Interviewer: The target is a cyclic-phosphate processing receiver domain-containing protein from Bacillales: MSLNVFLDDARPCPAGFTAARNFAECILLLEEFEVNVLSLDHDLGENKTGYDVAQWLVNHTRWPNEVFLHSSSLASRDKMYQLLVRHAPGHVTVHPGPIS

The starting nanobody, numbered sequentially along its chain, is: DVQLQASGGGSVQAGGSLRLSCVASQNISLFYVRGWYRQVPGSQRERVALIFNDVTEYAGSVEGRFTISRDNAKNSIYLQMNNLKPEDSAVYYCRARSDREYWGQGTQVTVSS

Folding the sequences together gives this model.
């Protein structure tokens, strides 16, 4: 059974999701578990961001099936979206905005 | 600097139950993915069960029969193994991982027909 991961340093995690509270936790979950849905915030309250997670995905083969972007910053979402959509494998769906 | 000690192995007949324990030498933060792996001589070590906080994942061959759990106050994880089969016979290792990984020395489980 695969995981749904919500990367956000502060917001409550949606039902059916596992929270990752920082960059290191998100990478650990992507490496160790099978991830179905990944929803990214940009600002994580640390020197790493959701953009760094997007770059990690581009450089590795451990993609979730779907990626959503729930950052409130349009500029940050667009940067992550453009990076991800350009490099995502064919079976991966990248959404430019949040779940629902 | 973290040492893991696995215990609780033994011999049982098919259909029996065992409970494995793995104790860490010091307090492990909630950031560790912890799990159980098993190895039969001549084969690669295979993942059996993982836990991160309250999230669990199991190998298909053990799902519904095995349950991983944790007790952070005791720096421990457990593997409850029910309805054991001869195919479950192996050395079982516990693992803890964050930016580094740590392995226990293993505990033998033998299931006879």
């Amino acid at each position: 059974m695969s995981l749904n991961v919500f990367l956000d340093d502060a917001r409550p995690c949606p039902a059916g999701f596992t929270a990752a509270r920082n960059f290191a936790e998100c990478i650990l979950l992507l490496e160790e578990f099978e991830v179905n849905v990944l929803s990214l915030d940009h600002d994580l309250g640390e020197n790493k961001t959701g953009y760094d997670v997007a770059q990690w995905l581009v450089n590795h083969t451990r993609w979730p099936n779907e990626v959503f972007l729930h950052s409130s910053s349009l500029a940050s979402r667009d940067k992550m979206y453009q990076l991800l959509v350009r490099h995502a494998p064919g079976h991966v769906t990248v959404h430019p905005g949040p779940i629902s | 600097d973290v040492q893991l000690q696995a215990s609780g192995g033994g011999s049982v007949q098919a259909g029996g139950s065992l409970r494995l324990s793995c104790v860490a030498s010091q307090n492990i933060s909630l950031f560790y993915v912890r799990g159980w792996y098993r190895q039969v001589p001549g084969s690669q070590r295979e993942r059996v069960a993982l836990i991160f906080n309250d999230v669990t994942e199991y190998a298909g061959s053990v799902e519904g029969r095995f349950t991983i759990s944790r007790d952070n106050a005791k720096n421990s994880i457990y593997l409850q193994m029910n309805n054991l089969k001869p195919e479950d016979s192996a050395v079982y290792y516990c693992r803890a991982r964050s930016d580094r990984e740590y392995w226990g020395q293993g505990t033998q489980v033998t299931v006879s027909s």

Designer: All structures and binding effects discussed here are predicted rather than measured.

Interviewer: What does Arg97→Lys do in the nanobody's CDR3?

Designer: Predicted binding is reduced. Arg97 forms salt bridges with the target's helical Glu31 and Glu32 and packs against Leu28 and Glu32. Lysine keeps both bridges but loses the Glu32 packing, suggesting that arginine's broad tip matters beyond its charge.

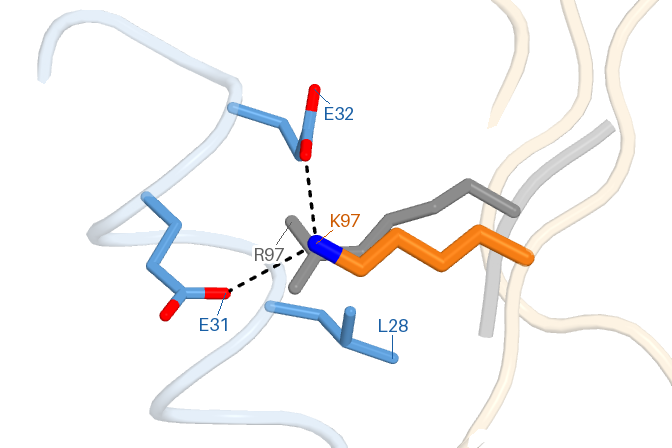
Arg97→Lys, with the old side chain gray, the new one orange, and target Leu28, Glu31 and Glu32 blue. Each close-up shows one of several predicted models, with close polar atoms joined by dashes; a bond that most other predictions lack is treated as absent in the text.

Interviewer: And Leu50→His, in CDR2?

Designer: Predicted affinity decreases. Leucine rests against target Phe33, while histidine touches both Phe33 and Glu32. Despite the added contact, a more polar side chain may suit that aromatic surface less well.

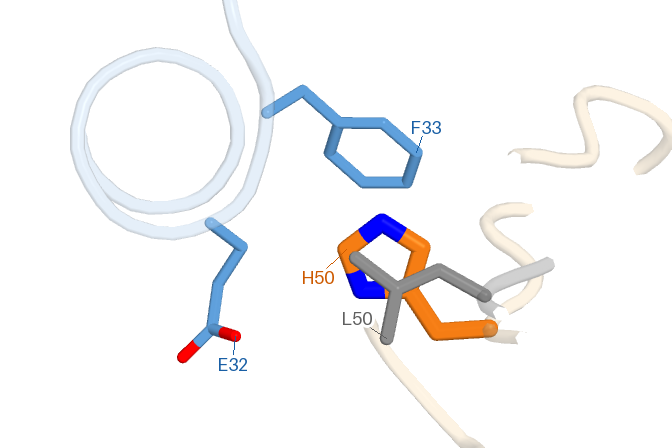
Leu50→His beside target Glu32 and Phe33.

Interviewer: What about Val55→Pro/Arg97→His, spanning CDR2 and CDR3?

Designer: The pair is predicted to diminish binding. Proline preserves valine's contacts with target Leu3 and Thr18. Histidine still meets target Leu28 and hydrogen-bonds to Glu32, but arginine's salt bridges are gone. That loss is the likelier cause, though neither mutation is isolated.

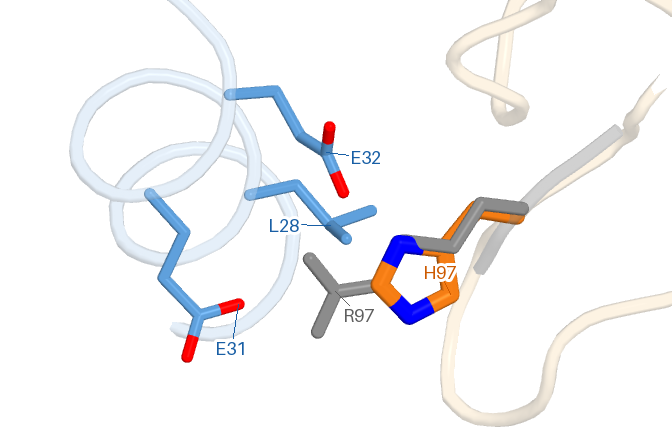
Arg97→His with target Leu28, Glu31 and Glu32.

Interviewer: How does Ile51→Asp/Arg95→Leu fare, in the same loops?

Designer: It is far less likely to bind, by the model. Ile51 only grazes target Phe33, whereas Arg95 forms a salt bridge with target Glu32 that leucine cannot make. The variant has no reliable placement on the target, and either mutation could be responsible.

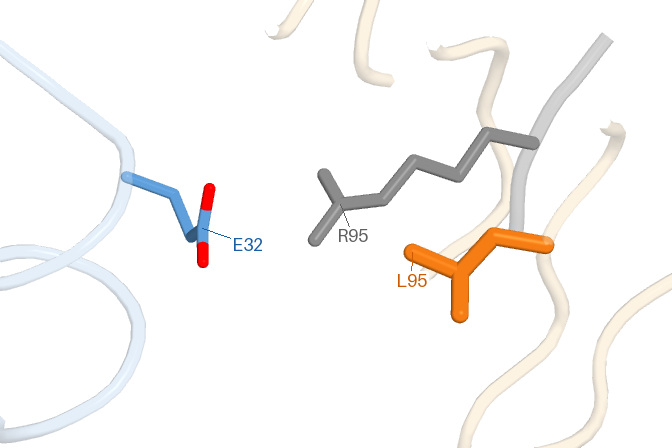
Arg95→Leu near target Glu32.

Interviewer: What happens with Phe31→Lys, in CDR1?

Designer: Predicted binding is improved, and this becomes the parent sequence. Phenylalanine lies against target Glu25, while lysine merely brushes Leu28. The binder's Val55 also gains contact with target Phe33. A positive charge plausibly suits this acidic helix, although lysine shows no salt bridge in this variant.

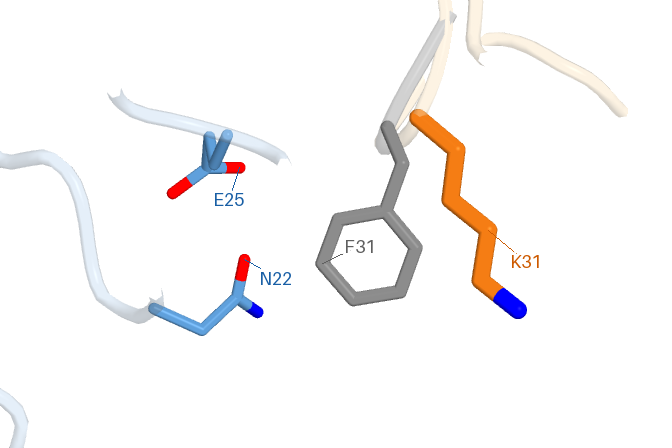
Phe31→Lys with target Asn22 and Glu25.

Interviewer: And Phe52→Tyr/Glu57→Asp, both in CDR2?

Designer: Together they are predicted to stabilize the complex, and both carry forward. The ring at 52 keeps target Leu29 and Phe33 and trades Glu25 for Thr18, which the binder's Val55 stops touching. Asp57 retains the packing against target Phe33, adds a hydrogen bond to the Met1 backbone, and lacks glutamate's close approach to Glu34. Less charge repulsion may help, but the credit cannot be divided.

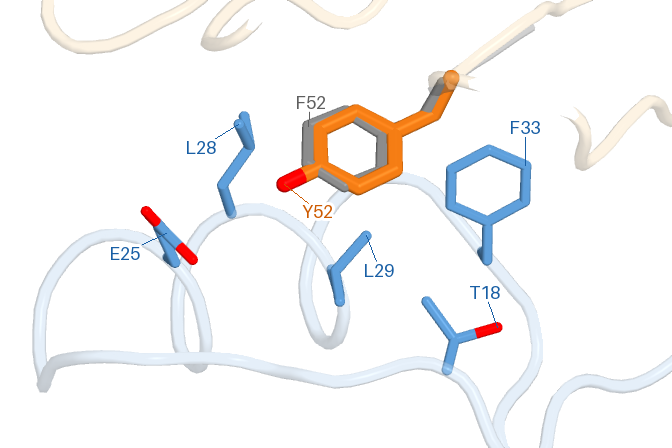
Phe52→Tyr among target Thr18, Glu25, Leu28, Leu29 and Phe33.

Interviewer: What does Arg95→Lys/Ser98→Val do in CDR3?

Designer: Predicted affinity decreases. Lysine keeps the salt bridge to target Glu32, and position 98 hardly reaches target Leu28 either way. However, the binder's Glu101 now sits near target Glu32, and its Asp57 loses the hydrogen bond to target Met1, so the cost may be indirect.

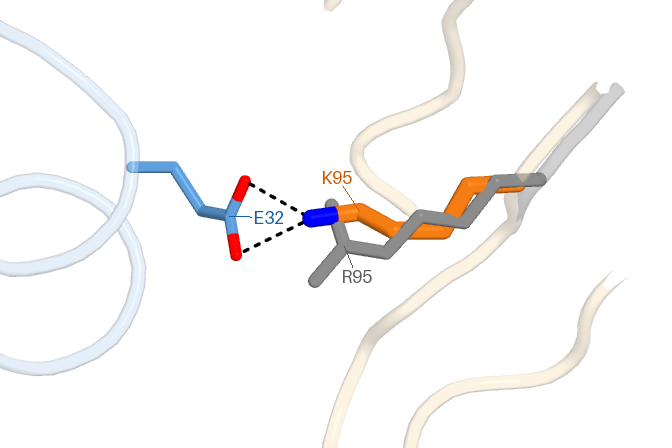
Arg95→Lys beside target Glu32.

Interviewer: How about Leu50→Tyr/Tyr52→Phe/Val55→Ile?

Designer: Predicted binding is sharply reduced. In the parent sequence, these residues cover target Leu3, Thr18, Leu29 and Phe33, but the variant's contacts are too uncertain to read. Phenylalanine at 52 is accommodated in the starting design, so crowding at 50 or 55 is a reasonable suspicion.

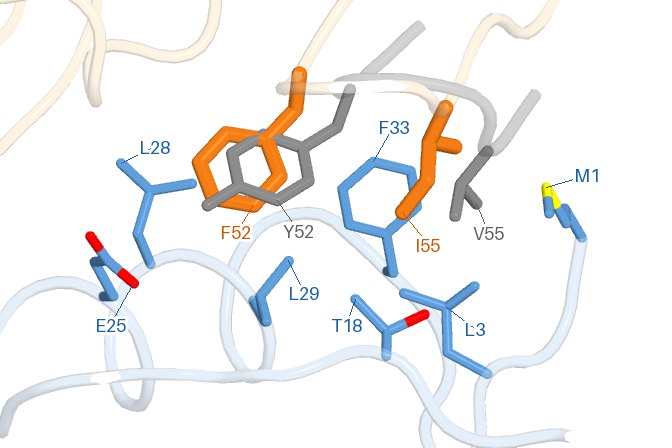
Tyr52→Phe/Val55→Ile with target residues including Leu3, Thr18, Leu29 and Phe33.

Interviewer: And Leu50→Met/Arg97→Phe?

Designer: This is predicted to destabilize the complex greatly, and no dependable bound arrangement emerges. Phenylalanine cannot reproduce arginine's salt bridges to target Glu31 and Glu32, and flexible methionine may fit target Phe33 less well than leucine.

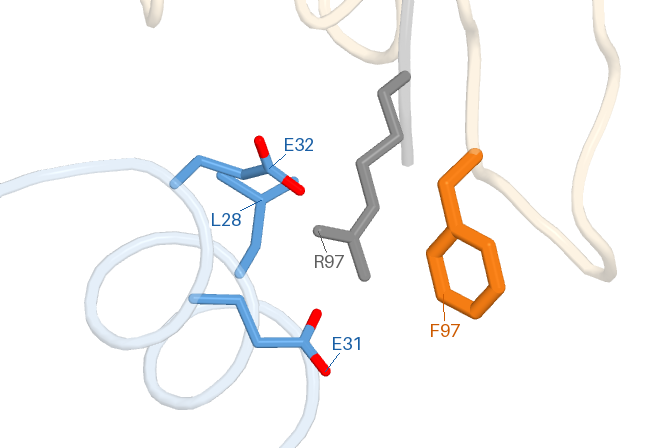
Arg97→Phe near target Leu28, Glu31 and Glu32.

Interviewer: What comes of Leu50→Gln/Tyr52→Asn?

Designer: Predicted affinity falls steeply. Polar amides replace two side chains that lie against target Phe33, with tyrosine also reaching Thr18 and Leu29. Lost hydrophobic packing is a likely explanation, though the model cannot place this variant with confidence.

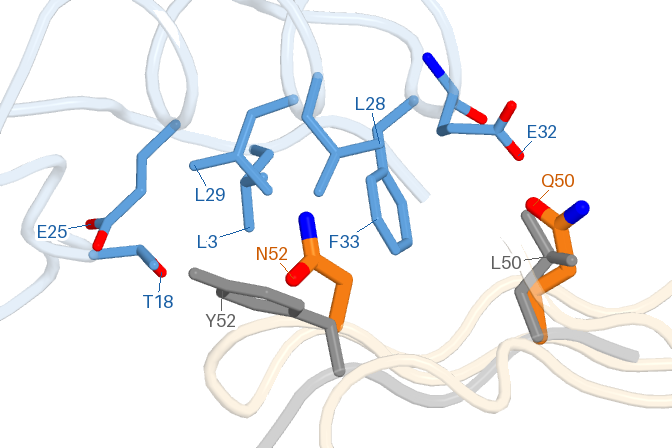
Leu50→Gln/Tyr52→Asn laid onto the parent's pose, near target Thr18, Leu29, Glu32 and Phe33.

Interviewer: What about Asp57→Gln/Ser98→Lys/Arg100→Asp, across CDR2 and CDR3?

Designer: The trio is predicted to boost binding and becomes the parent sequence. Gln57 keeps the contacts with target Met1 and Phe33, adds a hydrogen bond to the Glu34 backbone, and packs against Met1 and Glu34. A longer, neutral amide seems suited to this acidic neighborhood. Position 98 still only skims target Leu28 and position 100 has no lasting contact, but their charge changes could contribute.

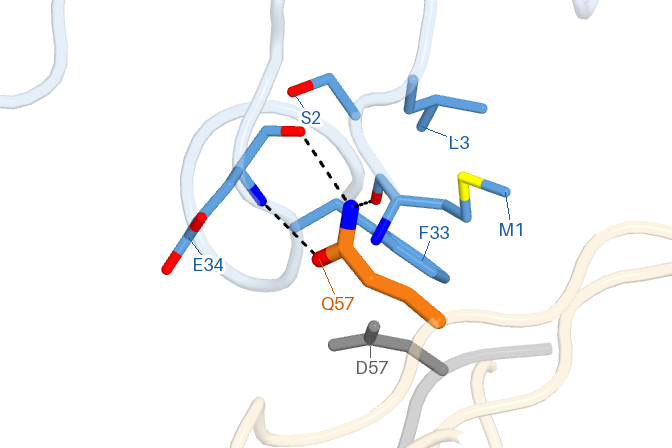
Asp57→Gln with target Met1, Ser2, Leu3, Phe33 and Glu34.

Interviewer: How does Leu50→Tyr/Arg97→Met compare?

Designer: By the model, it is much less likely to bind, and its position on the target is unresolved. Methionine removes the charge that pairs with target Glu31 and Glu32, while tyrosine may be too bulky where leucine meets Phe33.

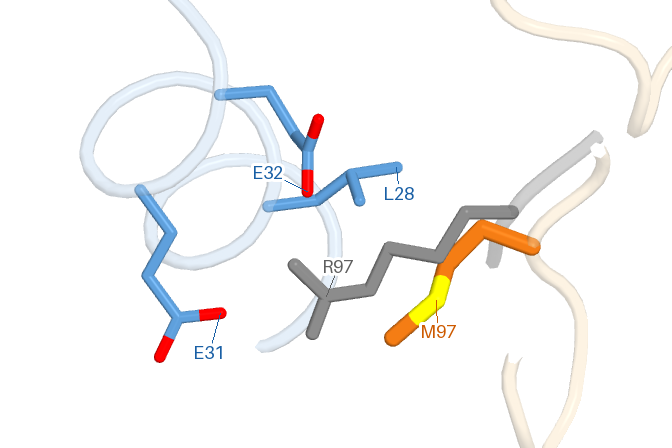
Arg97→Met laid onto the parent's pose, with target Leu28, Glu31 and Glu32.

Interviewer: And Tyr52→Ser/Arg95→Ser?

Designer: Predicted binding is greatly reduced, leaving no trustworthy complex to inspect. Small, neutral serine probably replaces neither tyrosine's coverage of target Thr18, Leu29 and Phe33 nor arginine's salt bridge to Glu32.

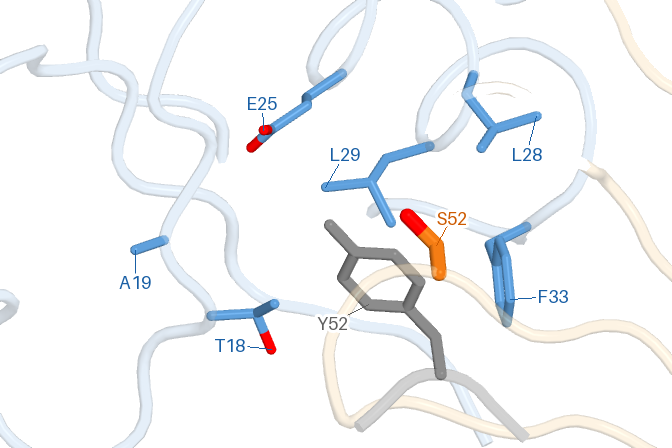
Tyr52→Ser with target residues including Thr18, Leu29 and Phe33.

Interviewer: What does Ile28→Leu do in CDR1?

Designer: Predicted binding is essentially unchanged, so the parent sequence stays. Neither side chain makes steady contact with the target, which may explain why this conservative swap matters so little.

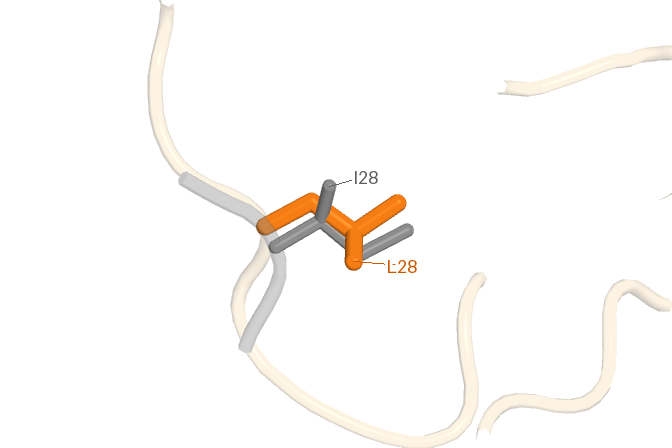
Ile28→Leu, with no target residue close enough to draw.

Interviewer: How about Ser29→Asp/Val55→Pro, in CDR1 and CDR2?

Designer: Predicted affinity increases, and both mutations join the parent sequence. Position 29 has no persistent contact before or after. Valine at 55 now packs only against target Leu3, whereas proline also reaches Thr18 and may stiffen the loop. Asp29 could still contribute, but the result supports suspecting His97 in the earlier proline variant.

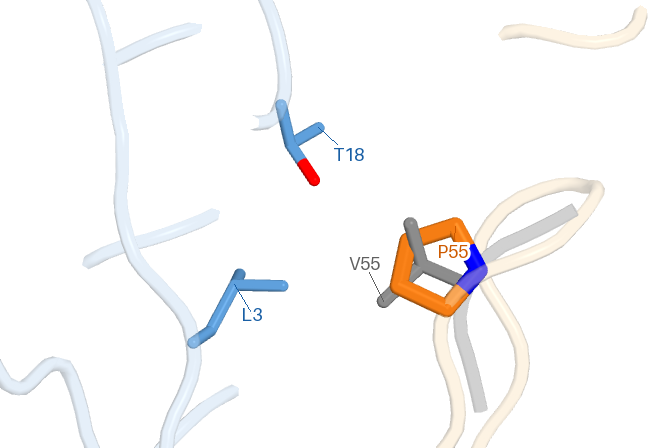
Val55→Pro beside target Leu3 and Thr18.

Interviewer: What happens with Leu50→Asn/Tyr52→Met?

Designer: The pair is predicted to diminish binding markedly. Asparagine keeps target Phe33 and swaps packing against Glu32 for a hydrogen bond to its backbone. Methionine holds target Leu29 and Phe33 but loses Thr18. The binder's framework Arg47 gains a salt bridge to target Glu32, yet these polar gains apparently cannot replace the fit of leucine and an aromatic ring.

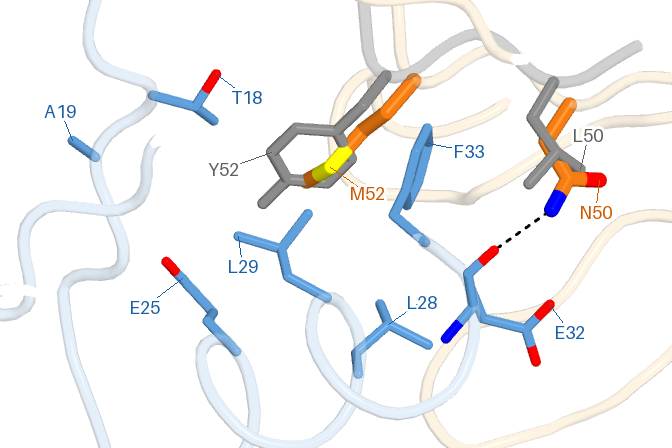
Leu50→Asn/Tyr52→Met with target residues including Thr18, Leu29, Glu32 and Phe33.

Interviewer: And Thr56→Trp/Gln57→Phe, in CDR2?

Designer: Predicted affinity drops a long way, with no credible binding geometry. Thr56 lightly touches target Met1 and Phe33, and tryptophan may not fit there. Phenylalanine also lacks the amide that probably lets Gln57 hydrogen-bond to the target backbone at Met1 and Glu34.

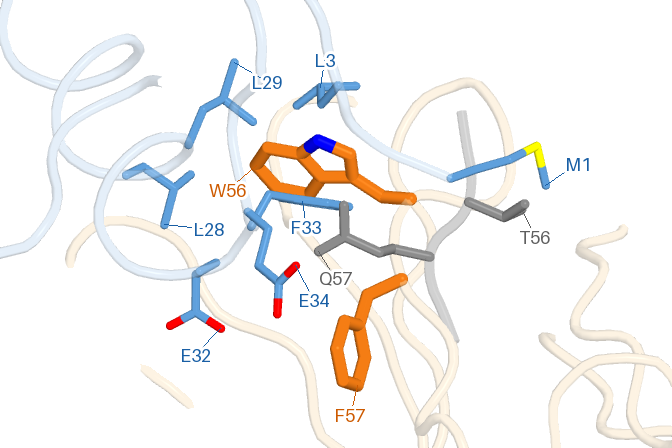
Thr56→Trp/Gln57→Phe laid onto the parent's pose, near target Met1, Phe33 and Glu34.

Interviewer: Which design comes out best overall?

Designer: The one carrying Ser29→Asp/Phe31→Lys/Phe52→Tyr/Val55→Pro/Glu57→Gln/Ser98→Lys/Arg100→Asp. It has a confidently modelled interface and far better predicted binding than the start: DVQLQASGGGSVQAGGSLRLSCVASQNIDLKYVRGWYRQVPGSQRERVALIYNDPTQYAGSVEGRFTISRDNAKNSIYLQMNNLKPEDSAVYYCRARKDDEYWGQGTQVTVSS

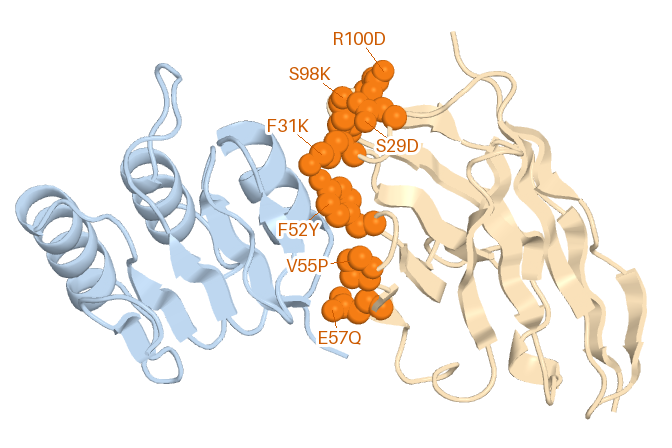
The whole final complex, with the target pale blue, the binder pale orange and the mutated side chains as orange spheres.

Interviewer: What does this target want from a binder?

Designer: The predictions favor hydrophobic packing around target Phe33, supplied by the binder's Val33, Leu50 and aromatic Tyr52, with Pro55 against target Leu3 and Thr18. They favor positive charge along the acidic helix: the binder's Arg95 and Arg97 pair with target Glu32, Arg97 also with Glu31, and in the final complex the binder's Lys31 bridges to target Glu25. At binder position 57, they favor a neutral amide that reaches the target's backbone.

They disfavor replacing the binder's Leu50 or either of those arginines, and even lysine falls short at 97. Variants that lose the ring at 52 or put bulky aromatics at 56 and 57 also fare poorly. Most of these warnings come from combined mutations, with only those at 50 and 97 backed by single changes.